The target is a superoxide dismutase-like protein from Chordopoxvirinae.

Target sequence: MNRYYRYYEFNKVIRRAVCLLKGTNIQGVINFEQLENGINIIFGVILGLREGYHGIHIHELGDETDGASSCGSHFNPNNRHHGSPNDEERHIGDLGNIYANKHGISYVYMIDGQISLDNENSIIGRALIIKENEDDFGRGNAEKSHIDGNSGKGIAWGIIGISN

Starting minibinder sequence: MKFNVEFSDDFTEEQKEKYRRMEKALEELEEVLEEMDKEDEPDPHAREFFYFMADAYMELSKDPENADRVKNYAEMLEQALEAYRKNK

Modelled complex:
Amino acid sequence: MNRYYRYYEFNKVIRRAVCLLKGTNIQGVINFEQLENGINIIFGVILGLREGYHGIHIHELGDETDGASSCGSHFNPNNRHHGSPNDEERHIGDLGNIYANKHGISYVYMIDGQISLDNENSIIGRALIIKENEDDFGRGNAEKSHIDGNSGKGIAWGIIGISN
Amino acid sequence: MKFNVEFSDDFTEEQKEKYRRMEKALEELEEVLEEMDKEDEPDPHAREFFYFMADAYMELSKDPENADRVKNYAEMLEQALEAYRKNK
Repeated sequence: MNRYYRYYEFNKVIRRAVCLLKGTNIQGVINFEQLENGINIIFGVILGLREGYHGIHIHELGDETDGASSCGSHFNPNNRHHGSPNDEERHIGDLGNIYANKHGISYVYMIDGQISLDNENSIIGRALIIKENEDDFGRGNAEKSHIDGNSGKGIAWGIIGISN
Repeated sequence: MKFNVEFSDDFTEEQKEKYRRMEKALEELEEVLEEMDKEDEPDPHAREFFYFMADAYMELSKDPENADRVKNYAEMLEQALEAYRKNK
């Protein structure tokens, strides 16, 4: 059976979070819905991005006092190396890439099995950050490939908060 | 694609209003999806997002306890469709 939201069919949503993203001429809302089986559905719309792929990561700190720069490193409570969301070896915050079309719009829909809204490694209160460049999943030649996928600086950010 | 839901006796009028809002947004979505099916190179991420929203509504509409979530989905769908139309 082929359904886009098959995870919802057999698993209730047990917790929700929301992130209001802000940046220079960038805005968006990203929703997180955690299912009872532990899977998170991540979805929303972001406006104002340069066309192409942009890294998307959860950073350790919800400290916006210096924008994205004060949010620390990728959330990595298990002390793993940078990777793609499909890699066994990844930071918990390694959500990969989003795509912005020629009009600067990213329609986001992702499924992730490692993030959580309700355990000791909860992402609640941490920062969601959109990067200026594509995350190379640690497979590029740049020194920073193994740190943040050589994705550059954060261009939009927000705190992940509990939502109704 | 049909998005209409018939309400059972369990639904309050307040809950029904939240579902009707989503129903109106889904009618517009149906038009957008038909238009996208005629495009040579539609945005595949927009297409996937819009199909996800429609399928999620069909599951959410089964239980009146989901009315607040349905309202949140409707608000997001309205914004996404507005963005799509303004930049089409």

Every structure and outcome here is a computed prediction, and none has been measured in a laboratory.

Tyr51, in the binder's second helix, rests against the target's Tyr4. Does valine in place of Tyr51 raise, lower or preserve the affinity of our template, the best design so far? It is predicted to preserve it, and the template stays. The short valine finds no lasting partner, so the contact between the two rings appears dispensable.

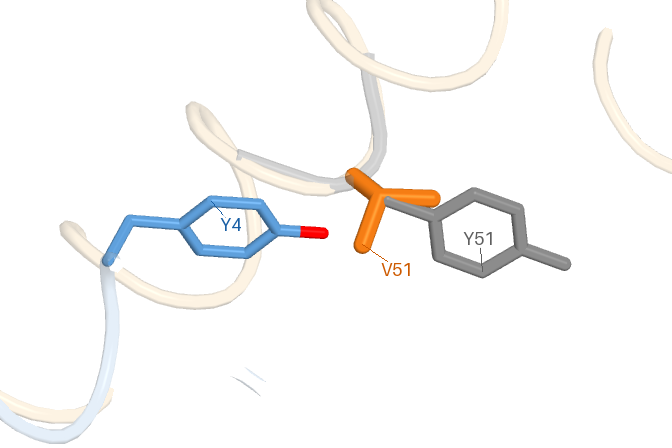
Valine in place of Tyr51 near the target's Tyr4, with the old side chain gray, the new one orange and target residues blue. In every panel, a dashed line is a polar contact in that particular model; only those that persist from model to model count as bonds in the text.

One turn along, the binder's Asp55 lies against the target's Tyr5. Which binds more tightly, the template or a mutant with glutamine in place of Asp55? Neither, by prediction, so we keep the template. The longer, uncharged glutamine only grazes the target's Tyr5, Arg6 and Tyr7, and seems to find little to hold.

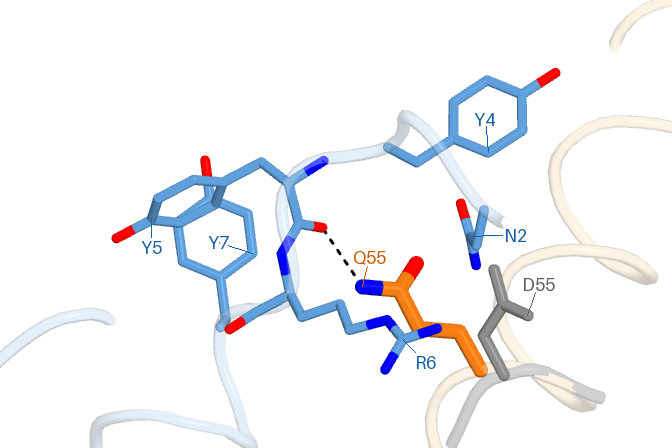
Glutamine in place of Asp55, with the target's Asn2, Tyr4, Tyr5, Arg6 and Tyr7.

Near the start of that helix, the binder's Ala46 touches the target's Tyr107. What does glutamate in place of Ala46 do to complex formation? It is predicted to leave it unaffected, and is not kept. Glutamate still meets Tyr107 and forms a hydrogen bond to the target's Asn101, but the binder's Asp43 loses its own bond to that residue. One donor has changed partners, probably for no net gain.

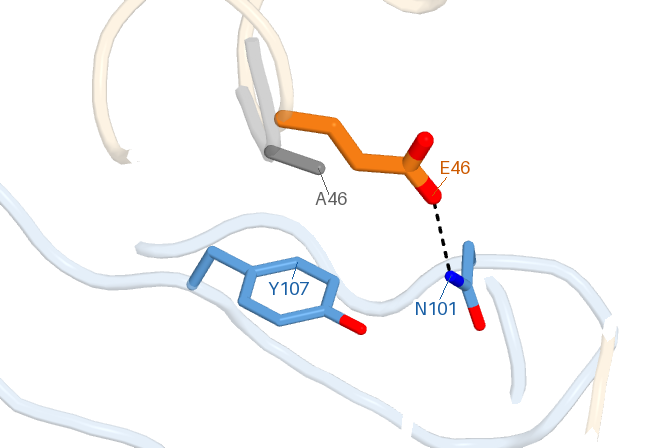
Glutamate in place of Ala46, with the target's Asn101 and Tyr107.

Arg69, in the binder's third helix, forms a salt bridge with the target's Glu33 and touches Val13 and Arg16, whose positive charge it shares. How does histidine in place of Arg69 perform? It probably matches the template, which stays. Histidine forms hydrogen bonds to both Arg16 and Glu33. Giving up an attraction and a repulsion together may leave the balance where it was.

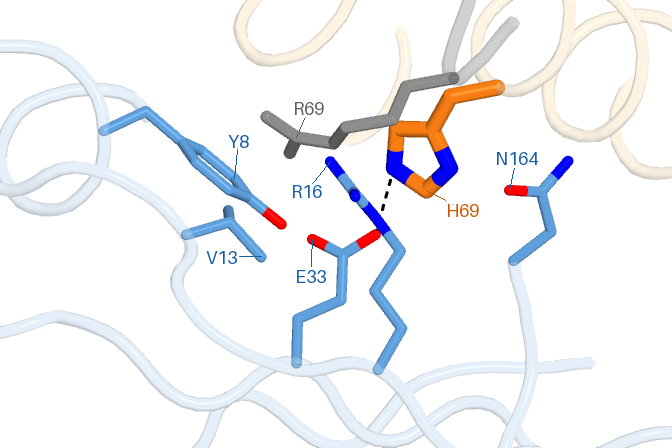
Histidine in place of Arg69, with the target's Tyr8, Val13, Arg16, Glu33 and Asn164.

At the far end of that helix, the binder's Asn87 touches the target's His103 and Ile105, with a backbone hydrogen bond to His103. Would glutamine in place of Asn87 enhance affinity, reduce it or be neutral? The prediction is neutral, and the mutation is set aside. Glutamine keeps those contacts and adds a hydrogen bond to the target's Asn101. Such a bond near a chain end may be worth little, since water competes for both partners.

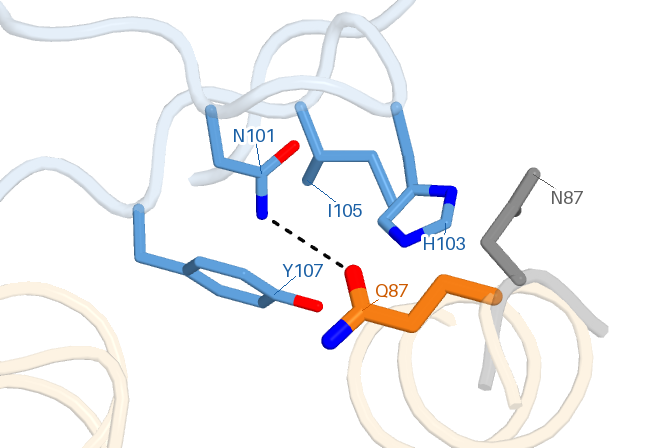
Glutamine in place of Asn87, with the target's Asn101, His103, Ile105 and Tyr107.

Asn72, also in the binder's third helix, just brushes the target's Arg16 and Asn164. Which holds the target more tightly, the template or a mutant with lysine in place of Asn72? They look equivalent in the model, and the template remains. Lysine makes a hydrogen bond to Asn164, while the binder's Arg69 loses its salt bridge with the target's Glu33. These and a few shifts in packing may cancel out.

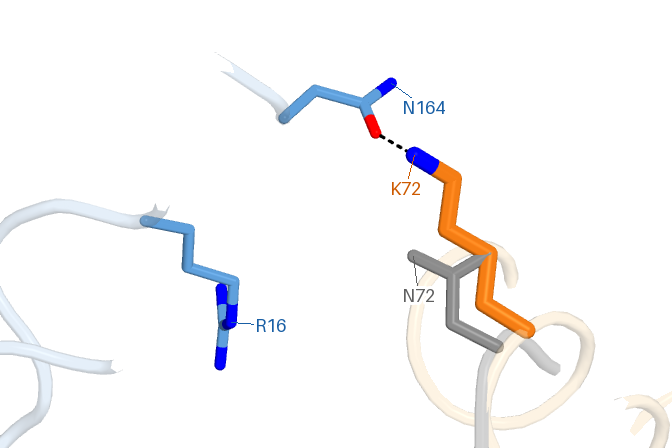
Lysine in place of Asn72, with the target's Arg16 and Asn164.

Phe49, in the binder's second helix, lies over the target's Gly44, Val45 and Tyr107. What happens to complex formation with arginine in place of Phe49? It is predicted to be strongly disfavored, and the mutant is dropped. The model can no longer place the binder with confidence, so there are no new contacts to read. Glycine has no side chain and leaves room for a ring to lie flat on the strand. Arginine would probably fill that space poorly and bring a charge into nonpolar surroundings.

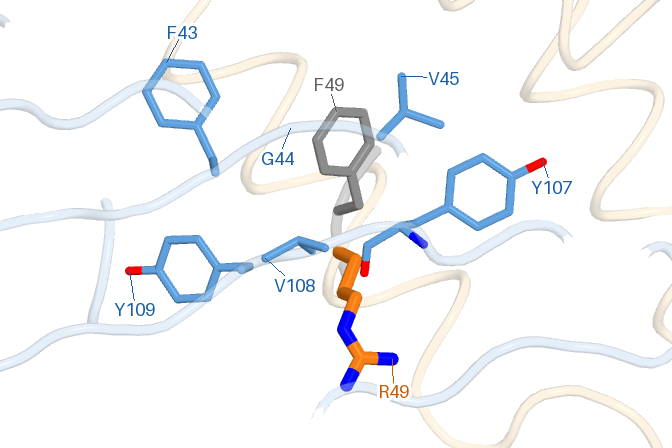
Arginine in place of Phe49, with the target's Phe43, Gly44, Val45, Tyr107, Val108 and Tyr109.

Return to the binder's Tyr51 and its contact with the target's Tyr4. How does arginine in place of Tyr51 compare with the template? It probably does about as well, and is not adopted. Like valine, arginine makes no persistent contact. When such different side chains serve equally, the position likely contributes little to the interface.

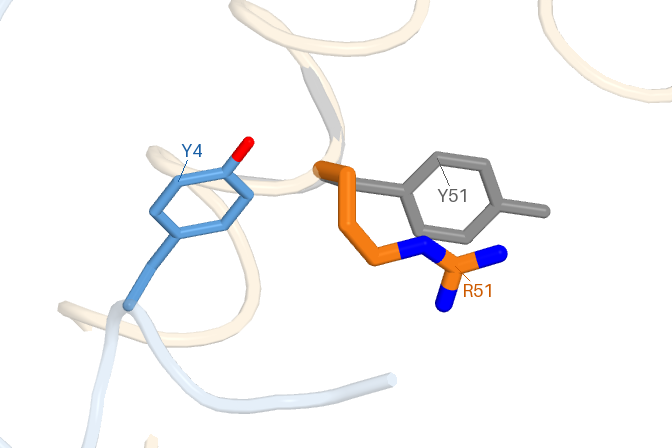
Arginine in place of Tyr51, with the target's Tyr4.

Val70, in the binder's third helix, has no stable contact with the target. Is isoleucine in place of Val70 good, bad or neutral for affinity? It is predicted to enhance affinity, and this mutant becomes the template. Isoleucine makes no stable contact either, but the binder's Phe52, Ala56 and Glu59 now meet the target's Phe10. The last two leave the target's Tyr8, and the binder's Asp55 leaves Tyr5. The extra carbon may adjust how the binder's helices pack together, though any such effect is indirect.

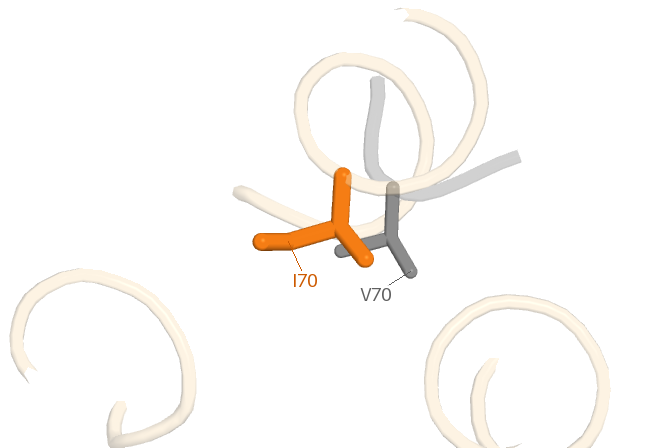
Isoleucine in place of Val70, with no target residue near enough to draw.

On the same helix, the binder's Tyr73 sits against the target's Phe43 and Glu33 and forms a hydrogen bond to the latter. Which binds more tightly, a mutant with glutamate in place of Tyr73 or the template? The template is predicted to, and it stays. Glutamate still touches Phe43, but the hydrogen bond is gone, and the second helix loses its contacts with the target's Phe10. The likely cost lies in removing a ring and setting a negative charge beside Glu33.

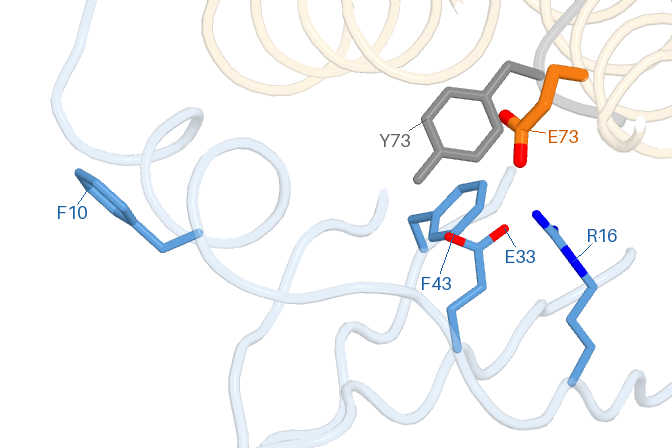
Glutamate in place of Tyr73, with the target's Phe10, Arg16, Glu33 and Phe43.

Arg47, in the binder's second helix, has no regular partner on the target. What does glutamate in place of Arg47 mean for complex formation? It is predicted to favor it, and the mutation joins Ile70 in the template. Glutamate has no regular partner either, although the binder's Phe50 now packs against the target's Tyr107. A negative charge often stabilizes the beginning of a helix, which may help here, but the contacts do not settle the cause.

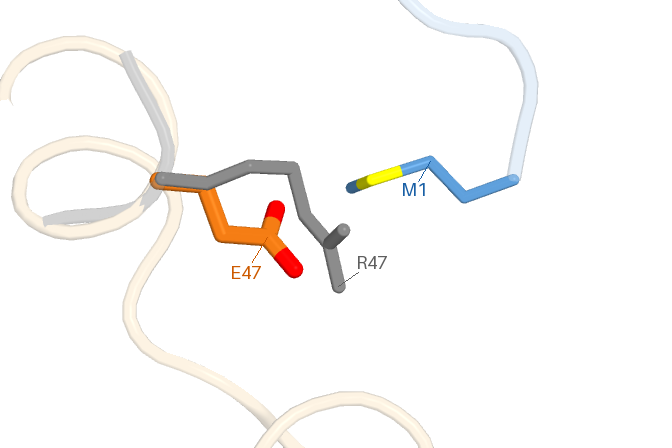
Glutamate in place of Arg47, with the target's Met1.

Ser61, at the other end of that helix, also stays clear of the target. How does the binder fare with alanine in place of Ser61? It probably equals the template, so serine stays. Alanine generally suits a helix better, but it makes no lasting target contact, and the rest of the interface looks unchanged.

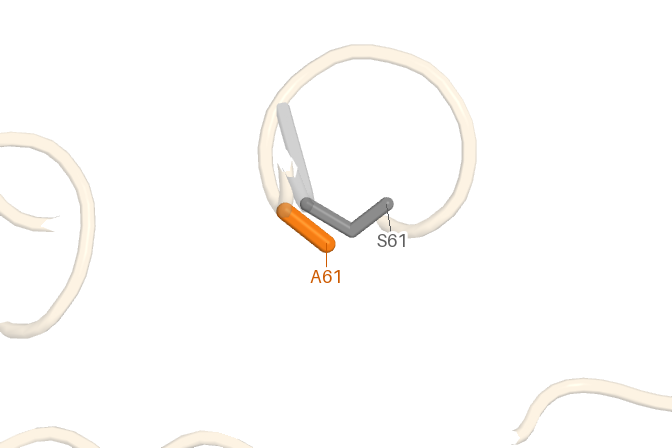
Alanine in place of Ser61, with no target residue near enough to draw.

Gln79, in the binder's third helix, only skims the target's Val29. Does leucine in place of Gln79 strengthen binding, weaken it or do neither? The prediction is neither, and the template is unchanged. Leucine does settle against Val29, as does the binder's Met76, but the binder's Met53 loses the target's Phe43. Nonpolar packing seems to have moved more than it has grown.

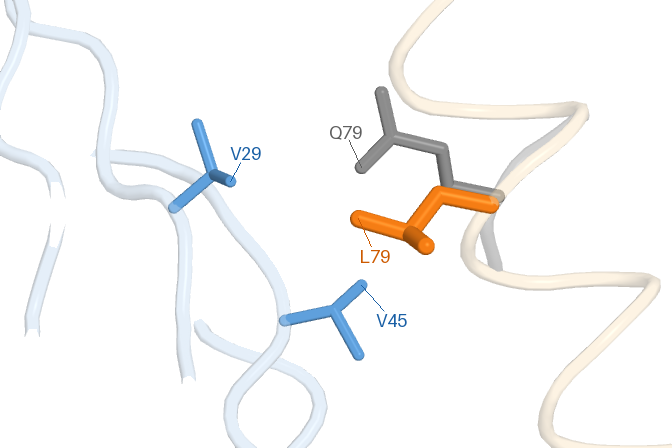
Leucine in place of Gln79, with the target's Val29 and Val45.

Ala56, in the binder's second helix, now touches the target's Phe10. Which is the tighter binder, the template or a mutant with glycine in place of Ala56? The model favors the template, which we keep. Glycine makes no sustained contact, and the binder's Glu59 also lets go of Phe10. Losing the methyl group probably costs both packing and helix stability, because glycine makes the backbone more flexible.

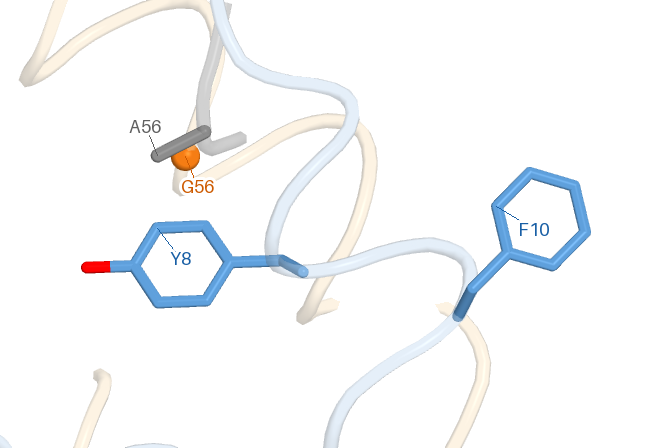
Glycine in place of Ala56, with the target's Tyr8 and Phe10.

Ala83, late in the binder's third helix, touches the target's Ile105. How does tyrosine in place of Ala83 affect complex formation? It is predicted to favor it, and this mutant is our new template. The ring spans the target's Leu47, Gly104 and Ile105, and the binder shifts its position. The binder's Leu29 reaches the target's Tyr107, while its Glu41 touches Lys102 and forms a hydrogen bond to His103. Some packing is lost, including that of the binder's Phe50 on Tyr107 and Ala56 on Phe10. The ring probably covers surface that alanine could not reach, though the shift may contribute too.

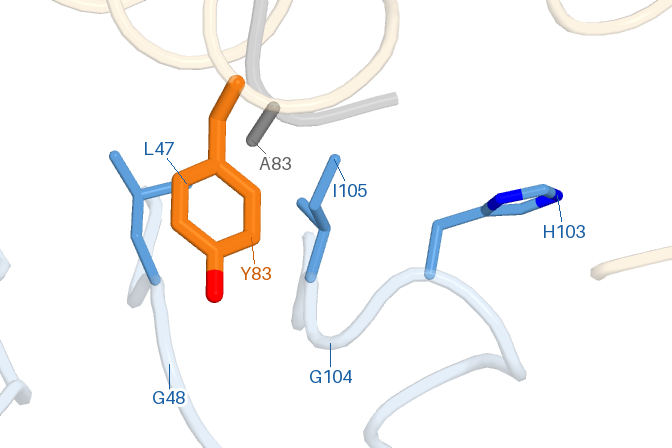
Tyrosine in place of Ala83, with the old binder overlaid on the new pose beside the target's Leu47, Gly48, His103, Gly104 and Ile105.

Next door, the binder's Tyr84 leans on the target's His103. How does asparagine in place of Tyr84 measure up? It probably performs like the template, and is not carried forward. Asparagine touches the target's Ile105 instead, while the binder's Glu41 loses its bond to His103 and Tyr83 slips off Gly104. This edge of the interface appears able to rearrange at little cost.

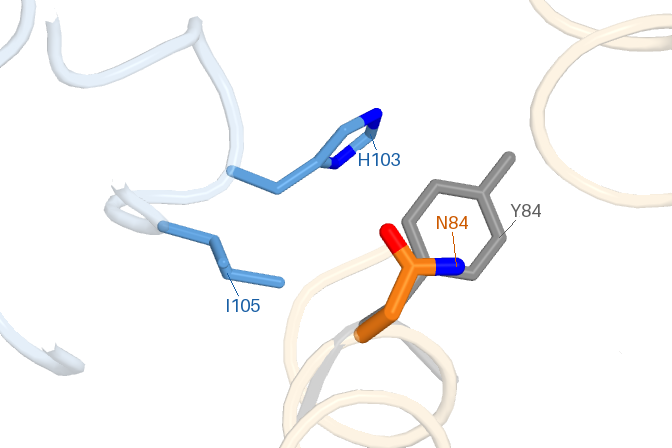
Asparagine in place of Tyr84, with the target's His103 and Ile105.

The binder's Ala46 still rests on the target's Tyr107. Is valine in place of Ala46 a gain, a loss or neutral for affinity? It is predicted to be neutral, so alanine stays. Valine keeps the contact, and the binder's Glu39 takes over from Glu41 at the target's Lys102 and His103, adding a salt bridge to the lysine. As with glutamate earlier, a larger side chain fits here but seems mainly to reshuffle polar partners.

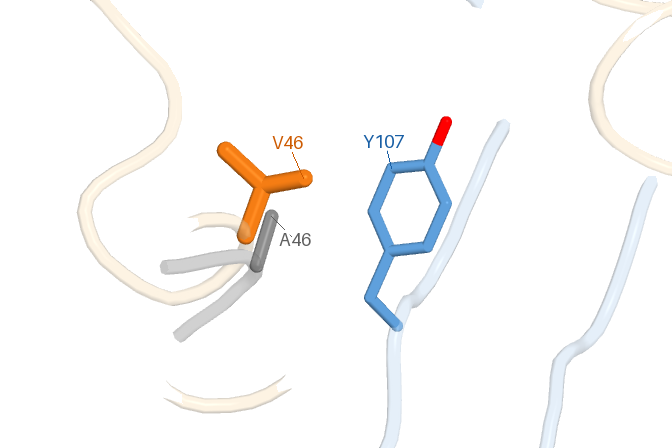
Valine in place of Ala46, with the target's Tyr107.

The best design overall carries Glu47, Ile70 and Tyr83. It is predicted to bind far better than the starting design, and its interface is modelled with confidence.

Its sequence is: MKFNVEFSDDFTEEQKEKYRRMEKALEELEEVLEEMDKEDEPDPHAEEFFYFMADAYMELSKDPENADRIKNYAEMLEQALEYYRKNK

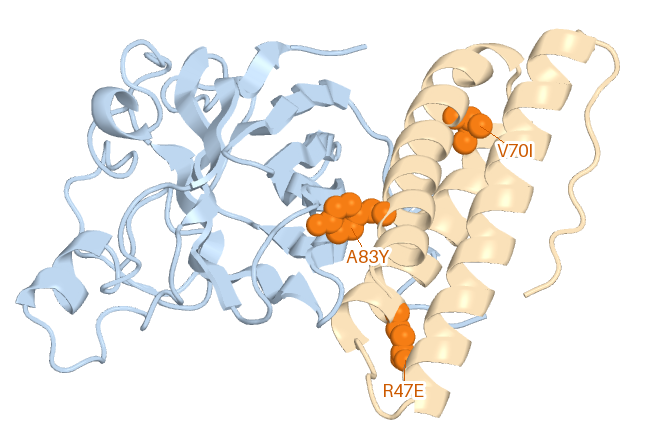
The whole final complex, with the target pale blue, the binder pale orange and the side chains that differ from the start as orange spheres.

What, then, does this target want from a binder? The predictions favor aromatic side chains laid across its strands. The binder's Phe49 covers the target's Gly44, Val45 and Tyr107. Its Tyr73 packs against Phe43 while offering a hydroxyl to Glu33, and its Tyr83 spans Leu47, Gly104 and Ile105. The binder's Phe52, Met53 and Met76 add to this nonpolar core, although no mutant tests them. Away from direct contact, the predictions prefer isoleucine at binder position 70 and glutamate at 47, for reasons that remain uncertain.

They argue against arginine at binder position 49 above all, and also against glutamate at 73 and glycine at 56, where alanine keeps a small contact and suits the helix. Binder positions 46, 51, 55, 61, 69, 72, 79, 84 and 87 tolerate the replacements tried, and new hydrogen bonds there bring no clear predicted gain.